The starting design is a 65-residue minibinder that lays two helices against a probable molybdenum cofactor guanylyltransferase from a Marinimicrobia bacterium. All structures and binding effects described here are computed, not measured.

Target sequence: MISASAFILIGGKSDRFGSQKWQSIIAGKSVFDHIWDACSGFEHRFVIGKKKPHKLVKPFIFDELEIQAPINGLYTALKHSKTDWILLLSCDLPLIDADVFQTLWDTRTKEADAVIPVAYDRNQGTSALYHKRILPHLESTFQHADHSLYSLTEKLNSIKVEFRDDKRFWNMNTKKDFVEISNFIANKV

Starting binder sequence: SNLAGLSPAERKRVRLRRIMRRIRRLLRRWDRLERRGGREARRQQERVIERAYRLLMRYFRIAAQ

Structure prediction before any mutation:
């Protein structure tokens, strides 16, 4: 059990995939269901989006900000959270698992504002832990034009956790990604 | 059929393996087209991925039976 709240971001633009990629089926379950189940160890789990999908029965929070950027989802999550720490998680990591989240959780310090995975030489800001104390920094950031989650995380007291080329951070952005990830899951050779 | 003498479960596994082999061949063709480059190669890559995607949907339908 992780004494934090997981906030799973759905929606956004799916131009390269051409549909709601979180609804794509891999091994008999949607990408969303894989990700939701990976978060089952969190005290609370919520979905954040601009529109509530008709069939969704999970707890849902509207992202009321007009700009479509992950930092808006972070702000919404922190304002609603009853726990000090939250997981912000996008629905494009079909291989993500609970062991990643446990590793991030165990790496926290009292002073840290965030615990950010580094994989494929990139900060993975939409699969990371954030402390709610950063909320004033976010409110200040929105008064300026810079809405980049990357820029925010570089200003925070962040712990970086190296995963290298760990496939659990393989982003599903295209139909090619979907085919390759599905082949990886179905076949270990 | 080439599947004569196999149990239903064995026939299902063989069919799934054959589909996945075809998908892997399409992915290798995609990689060769990427190395070649150019506008025609990119058009062929789009068709290759669409074929692989359809085969994958068939794979999952069979696997769920």
């Amino acid at each position: 059990m992780i004494s934090a709240s997981a906030f799973i971001l759905i929606g956004g633009k799916s131009d390269r995939f051409g549909s709601q990629k979180w609804q794509s089926i891999i091994a008999g379950k949607s990408v969303f269901d894989h990700i939701w189940d990976a978060c089952s160890g969190f005290e609370h789990r919520f979905v954040i989006g601009k529109k509530k999908p008709h069939k969704l029965v999970k707890p849902f929070i509207f992202d009321e900000l007009e700009i479509q950027a992950p930092i808006n989802g972070l702000y919404t999550a922190l304002k609603h959270s009853k726990t000090d720490w939250i997981l912000l998680l996008s629905c494009d990591l079909p291989l993500i698992d609970a062991d990643v989240f446990q590793t991030l959780w165990d790496t926290r310090t009292k002073e840290a504002d965030a615990v950010i995975p580094v994989a494929y030489d990139r900060n993975q800001g939409t699969s990371a832990l954030y402390h709610k104390r950063i909320l004033p920094h976010l409110e200040s950031t929105f008064q300026h034009a810079d809405h980049s989650l990357y820029s925010l995380t570089e200003k925070l007291n962040s712990i970086k956790v190296e995963f290298r080329d760990d496939k659990r951070f393989w982003n599903m952005n295209t139909k090619k990604d979907f085919v390759e990830i599905s082949n990886f899951i179905a076949n270990k050779v | 059929s080439n599947l004569a003498g196999l149990s239903p479960a064995e026939r299902k596994r063989v069919r799934l393996r054959r589909i996945m082999r075809r998908i892997r061949r399409l992915l290798r063709r995609w990689d060769r087209l990427e190395r070649r480059g150019g506008r025609e190669a990119r058009r062929q890559q789009e068709r290759v991925i669409e074929r692989a995607y359809r085969l994958l949907m068939r794979y999952f339908r069979i696997a769920a039976q």

The site consists of a target helix running from Lys175 to Asn187 and the loops beside it. The binder's first helix contributes Met20, Leu27 and Trp30. Its second runs along the target helix with Ile49, Glu50, Ala52, Tyr53, Leu56, Met57 and Tyr59, while Phe60 reaches a loop. Each trial mutates the baseline, meaning the best design so far, and is compared with it.

## Trial 1: Ile23→Val and Phe60→His

Binder Ile23, in the first helix, only grazes target Val179. Phe60, in the second, rests against target Ile26, Ala27 and Ser182. If the binder carries Ile23→Val and Phe60→His, does its predicted binding get stronger?

Prediction: Yes, much stronger, and both mutations enter the baseline. Val23 makes no lasting contact. His60 packs against Ile25 and Ile26 and forms hydrogen bonds with Ser182 and the Ala27 backbone. Binder Tyr53 also gains target Phe17, while Leu56 loses Phe178. A ring with polar nitrogens plausibly suits this partly polar spot, though neither mutation is tested alone.

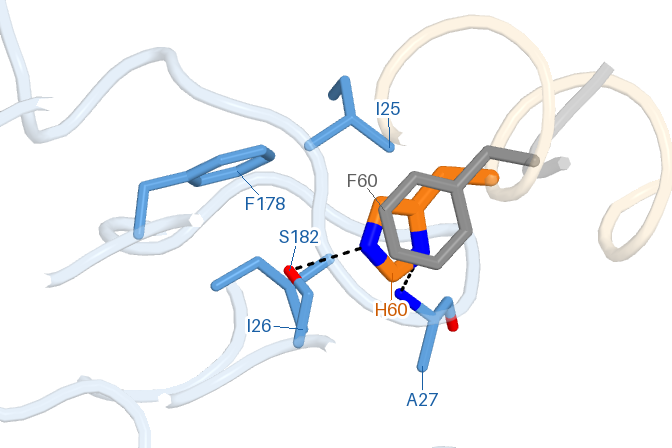
Phe60→His beside target Ile25, Ile26, Ala27, Phe178 and Ser182, with the old side chain gray, the new one orange and target residues blue. Here and below, any dashes link polar atoms that lie close in one sampled model; the text counts only contacts that most of the models share.

## Trial 2: Glu50→Ala

Binder Glu50, in the second helix, forms a salt bridge with target Lys175. Where does Glu50→Ala belong: stronger binder, weaker binder or no change?

Prediction: Weaker binder, by a wide margin. Alanine has no charge and no stable hold on the target. New contacts elsewhere, including binder Met57 with target Ser24 and binder Ala64 with target Gly28, apparently cannot replace the salt bridge.

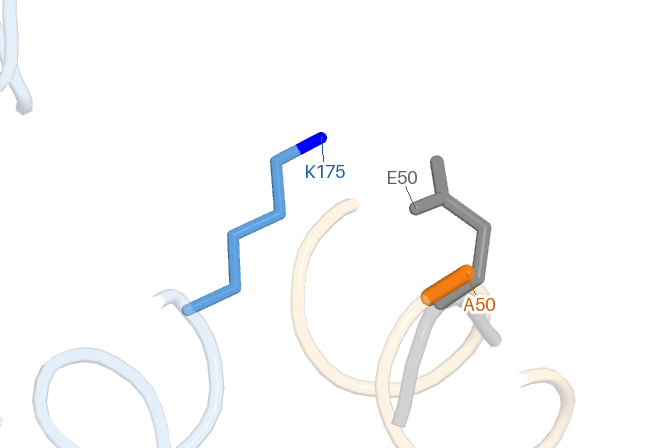
Glu50→Ala beside target Lys175.

## Trial 3: Leu27→Arg

In the baseline, Leu27 of the first helix lies against target Val179 and Asn183. Which better describes the modelled Leu27→Arg variant, a stronger binder or a weaker one?

Prediction: A weaker one. Arg27 finds no consistent partner. Binder Met20 also loses Asn183, and binder Arg24 loses a hydrogen bond to target Asn187, although Ala64 gains Gly28. A long, charged side chain is probably a poor cover for the nonpolar Val179.

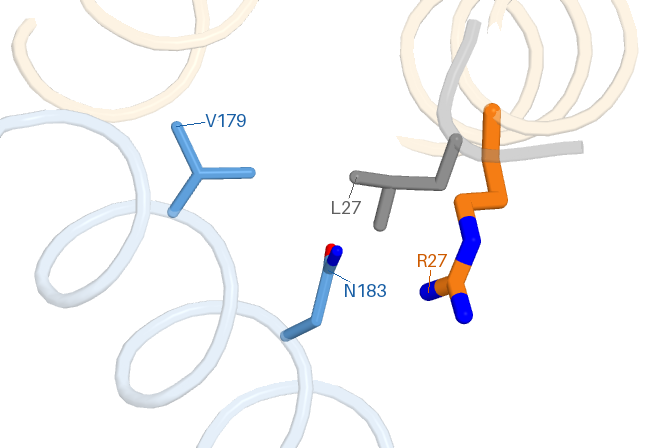
Leu27→Arg beside target Val179 and Asn183.

## Trial 4: Ile49→Phe

Binder Ile49, in the second helix, packs against target Lys175 and Lys176, whose side chains have nonpolar stems beneath their charged tips. Could Ile49→Phe give a tighter predicted hold?

Prediction: No, a far looser hold. The variant cannot be placed reliably on the target, so its contacts are unknown. The rigid ring may be too bulky for the space isoleucine fills.

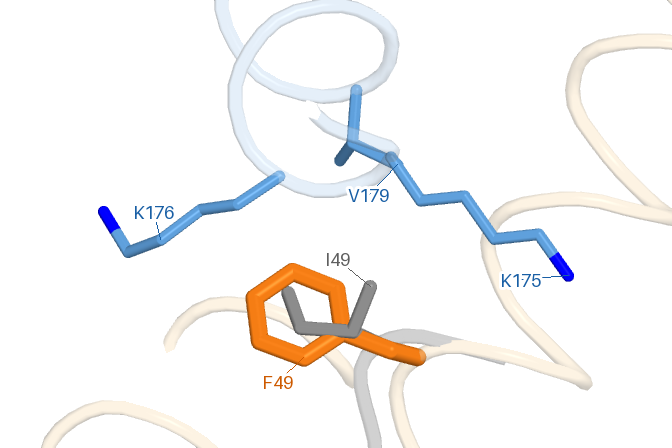
Ile49→Phe beside target Lys175, Lys176 and Val179.

## Trial 5: Val23→Ile and Glu50→Val

Binder Val23 has no regular target contact, while Glu50 pairs with target Lys175. With Val23→Ile, which restores the starting residue, and Glu50→Val, is binding expected to strengthen?

Prediction: No, it weakens greatly, and no dependable binding arrangement emerges. The mutations are not separated here, but loss of the salt bridge is the likelier cause, given the result with alanine at position 50.

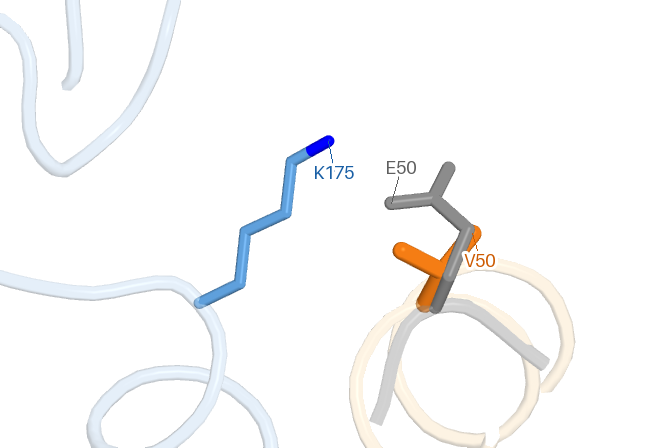
Glu50→Val beside target Lys175, with the variant laid onto the earlier design's pose.

## Trial 6: Met20→Ser and Tyr53→Trp

Binder Met20, in the first helix, touches target Asn183 and Ala186. Tyr53, in the second, contacts target Phe17, Lys175 and Phe178. Do Met20→Ser and Tyr53→Trp together make a stronger binder, a weaker binder or no change?

Prediction: A much weaker binder. Ser20 forms hydrogen bonds with Asn183 and Asn187 but gives up methionine's packing, and Trp53 retains only Phe178. Nearby, binder Val23 gains Asn183 and Leu27 trades it for Glu180. Lost packing seems to outweigh the new hydrogen bonds, though either mutation could be responsible.

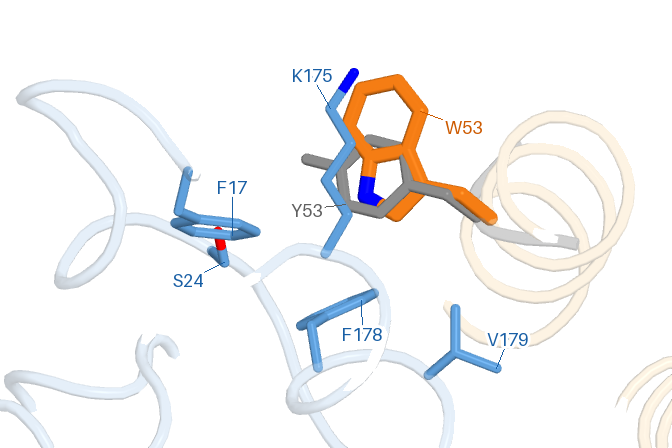
Tyr53→Trp beside target Phe17, Ser24, Lys175, Phe178 and Val179.

## Trial 7: Ile49→Val and Leu56→Arg

Binder Ile49 lies against target Lys175 and Lys176, and Leu56, further along the same helix, meets target Val179 and Ser182. Is the variant with Ile49→Val and Leu56→Arg predicted to bind more strongly or more weakly?

Prediction: Far more weakly, with no trustworthy placement on the target. Valine may cover less of the lysine stems, and arginine may force bulk and charge into the middle of the interface. Their separate effects are unknown.

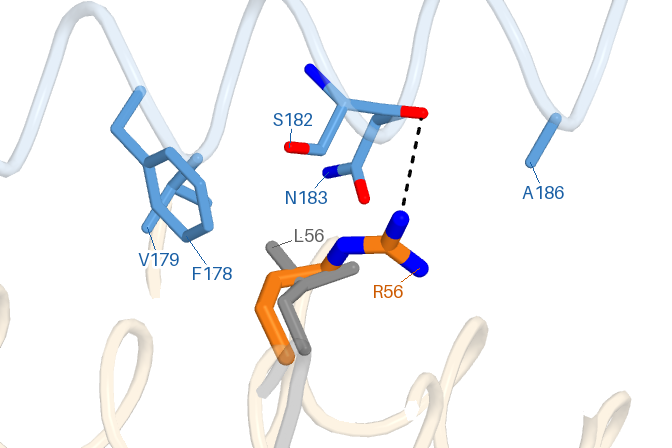
Leu56→Arg beside target Phe178, Val179, Ser182, Asn183 and Ala186.

## Trial 8: Leu56→Asp

Binder Leu56 offers a nonpolar side chain to target Val179 and Ser182. Could Leu56→Asp tighten the computed hold?

Prediction: No, the hold is much looser. Asp56 forms a hydrogen bond with Ser182 and touches Phe178, but leaves Val179. Binder Tyr53 picks up Val179, and Leu27 shifts from Asn183 to Glu180. The hydrogen bond probably cannot repay the cost of taking a charge out of water and setting it among nonpolar groups.

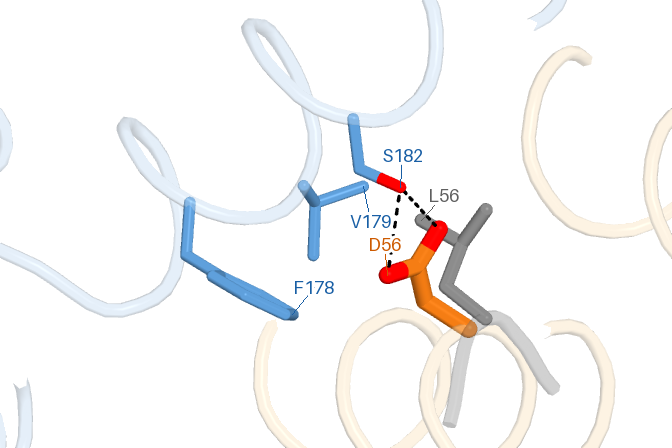
Leu56→Asp beside target Phe178, Val179 and Ser182.

## Trial 9: Glu50→Gln

Binder Glu50 pairs with target Lys175, and glutamine is a neutral residue of nearly the same shape. If the binder carries Glu50→Gln, does predicted binding get stronger?

Prediction: No, it weakens sharply. Gln50 still packs against Lys175 and forms a hydrogen bond with it. Since shape and contact survive, the negative charge itself appears to be what matters.

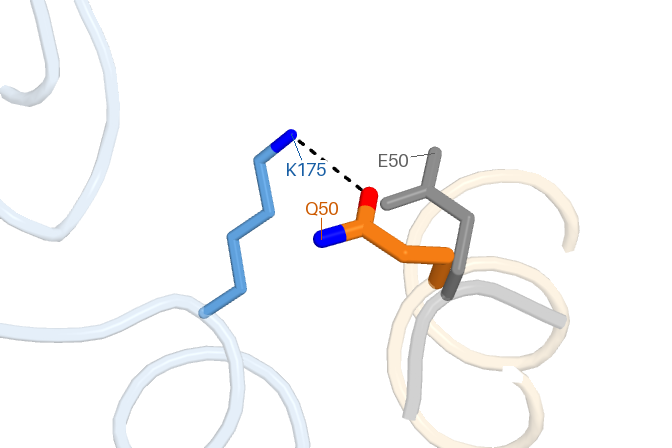
Glu50→Gln beside target Lys175.

## Trial 10: Met57→Ile

Binder Met57, in the second helix, leans on target Phe178. Which bin fits Met57→Ile: stronger binder, weaker binder or no change?

Prediction: Stronger binder, and Ile57 joins Val23 and His60 in the baseline. Isoleucine packs against the same Phe178, so the contacts do not explain the gain. A less flexible side chain may give up less freedom on binding.

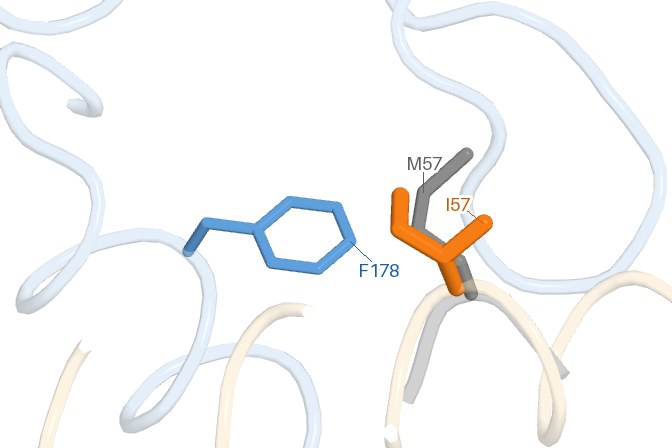
Met57→Ile beside target Phe178.

## Trial 11: Glu50→Arg and His60→Tyr

Binder Glu50 bridges to target Lys175. His60 now packs against target Ile25, Ile26 and Phe178, with hydrogen bonds to Ser182 and the Ala27 backbone. Do Glu50→Arg and His60→Tyr give a stronger predicted binder or a weaker one?

Prediction: A far weaker one, whose position on the target is uncertain. Arginine would face Lys175 with a like charge, and tyrosine may not reproduce histidine's hydrogen bonds. Because losing Glu50 is already costly, this says little about tyrosine alone.

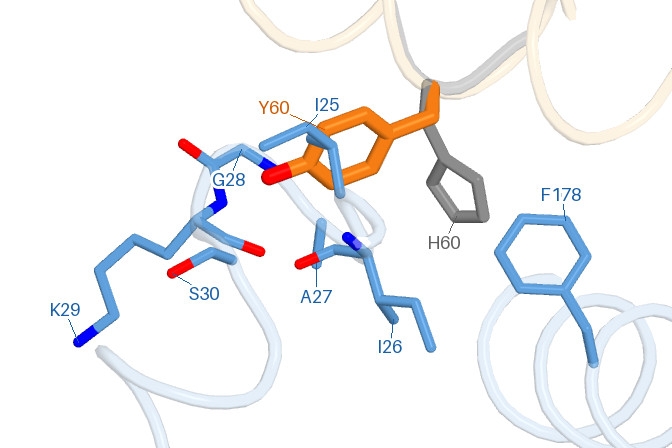
His60→Tyr beside the target loop from Ile25 to Gly28 and nearby Phe178, with the variant laid onto the earlier design's pose.

## Trial 12: Ile49→Glu

Binder Ile49 touches target Lys175 and Lys176, both positively charged. Could Ile49→Glu give a tighter modelled hold?

Prediction: No, a much looser one. Glu49 keeps contact with Lys176, loses Lys175 and forms no salt bridge, although binder Arg24 gains a hydrogen bond to target Asn183. This position seems to face the lysines' stems rather than their tips. With the phenylalanine result, that suggests it needs a nonpolar side chain of moderate size.

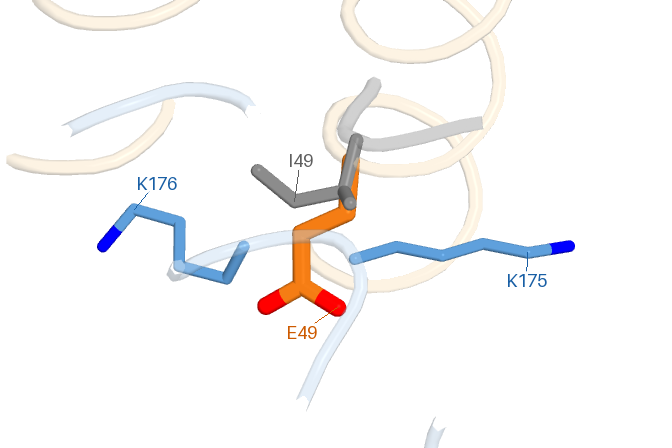
Ile49→Glu beside target Lys175 and Lys176.

## Trial 13: Arg39→Ala

Binder Arg39, early in the second helix, has no sustained contact with the target. With Arg39→Ala, is binding expected to get stronger?

Prediction: No, it stays about the same, and the baseline keeps Arg39. Alanine makes no lasting contact either, as fits a position away from the interface.

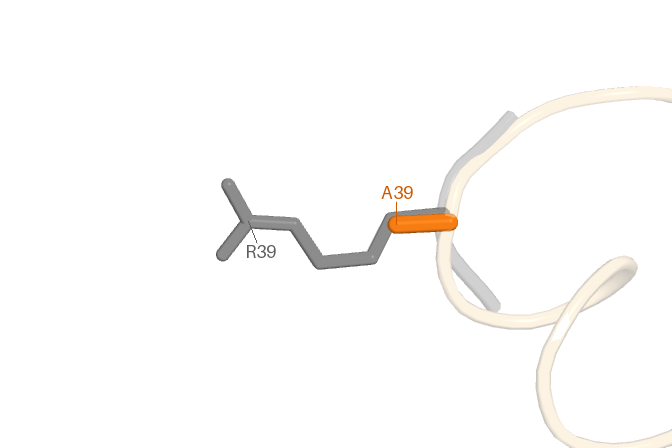
Arg39→Ala, with no target residue close enough to be drawn.

## Trial 14: Leu56→Ala

Binder Leu56 still sits against target Val179 and Ser182. How does Leu56→Ala sort: stronger binder, weaker binder or no change?

Prediction: Stronger binder, and Ala56 is carried forward. It packs against Phe178 and Val179. Binder Met20 gains Ser182, and Arg24 packs against and hydrogen-bonds to Asn183, which Leu27 releases. A small side chain may let the helices settle more snugly, without the charge that aspartate or arginine brings.

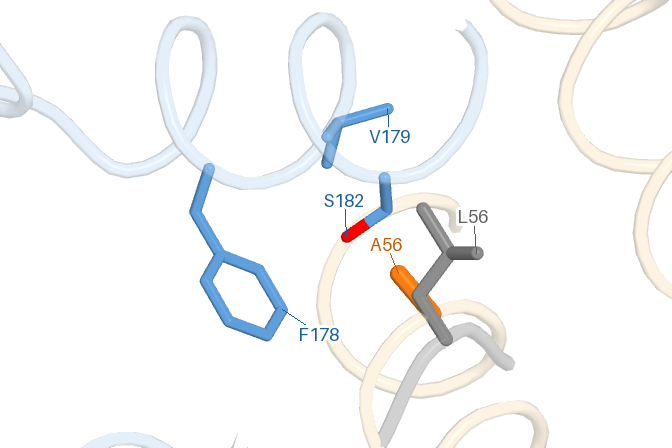
Leu56→Ala beside target Phe178, Val179 and Ser182.

## Trial 15: Arg47→Ala and Ile57→Ala

In the binder's second helix, Arg47 has no steady partner on the target, and Ile57 rests on target Phe178. Is the variant with Arg47→Ala and Ile57→Ala predicted to be stronger than the baseline, or weaker?

Prediction: Neither; it binds about equally, and the baseline stands. Ala47 makes no regular contact, and Ala57 only brushes Phe178. Packing from position 57 may be dispensable now that Ala56 also meets that ring, or the two mutations may offset each other.

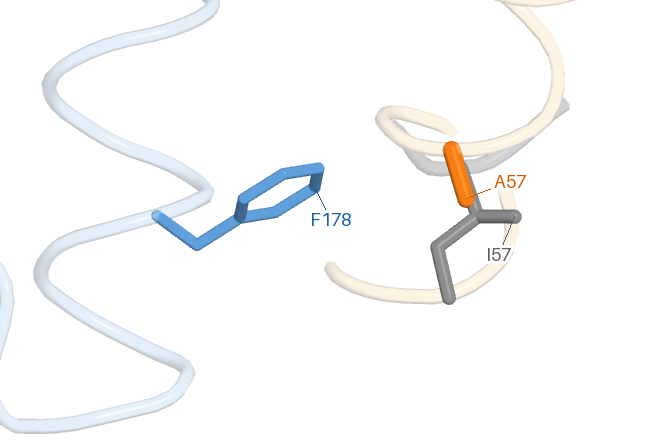
Ile57→Ala beside target Phe178.

## What this target wants from a binder

The best design comes from trial 14 and carries Ile23→Val, Leu56→Ala, Met57→Ile and Phe60→His. It is predicted to bind far better than the starting design, with a confidently modelled interface.

Final binder sequence: SNLAGLSPAERKRVRLRRIMRRVRRLLRRWDRLERRGGREARRQQERVIERAYRLAIRYHRIAAQ

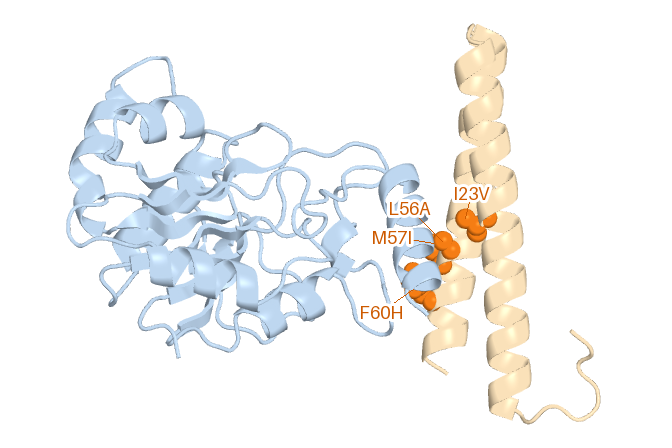
The whole final complex, with the target pale blue, the binder pale orange and side chains that differ from the start as orange spheres.

The predictions favor a negative charge at binder position 50, facing target Lys175, beside a medium-sized nonpolar residue such as Ile49 on the lysine stems. Around target Phe178 and Val179, they favor leucine at 27, a small uncharged alanine at 56, and isoleucine over methionine at 57, although that position appears tolerant.

His60, with its hydrogen bonds to the target's Ala27 backbone and Ser182, is worth keeping, as are Met20 and Tyr53, though all three are changed only alongside another mutation. Binder Arg24, Trp30, Ala52 and Tyr59 complete the modelled interface but are untested, while positions 39 and 47 seem to matter little.

The predictions argue against removing the charge at 50, against a bulky ring at 49, and against arginine at 27 or acidic residues at 49 and 56. On this surface, a new hydrogen bond is no guarantee of better predicted binding when it costs nonpolar packing or the salt bridge.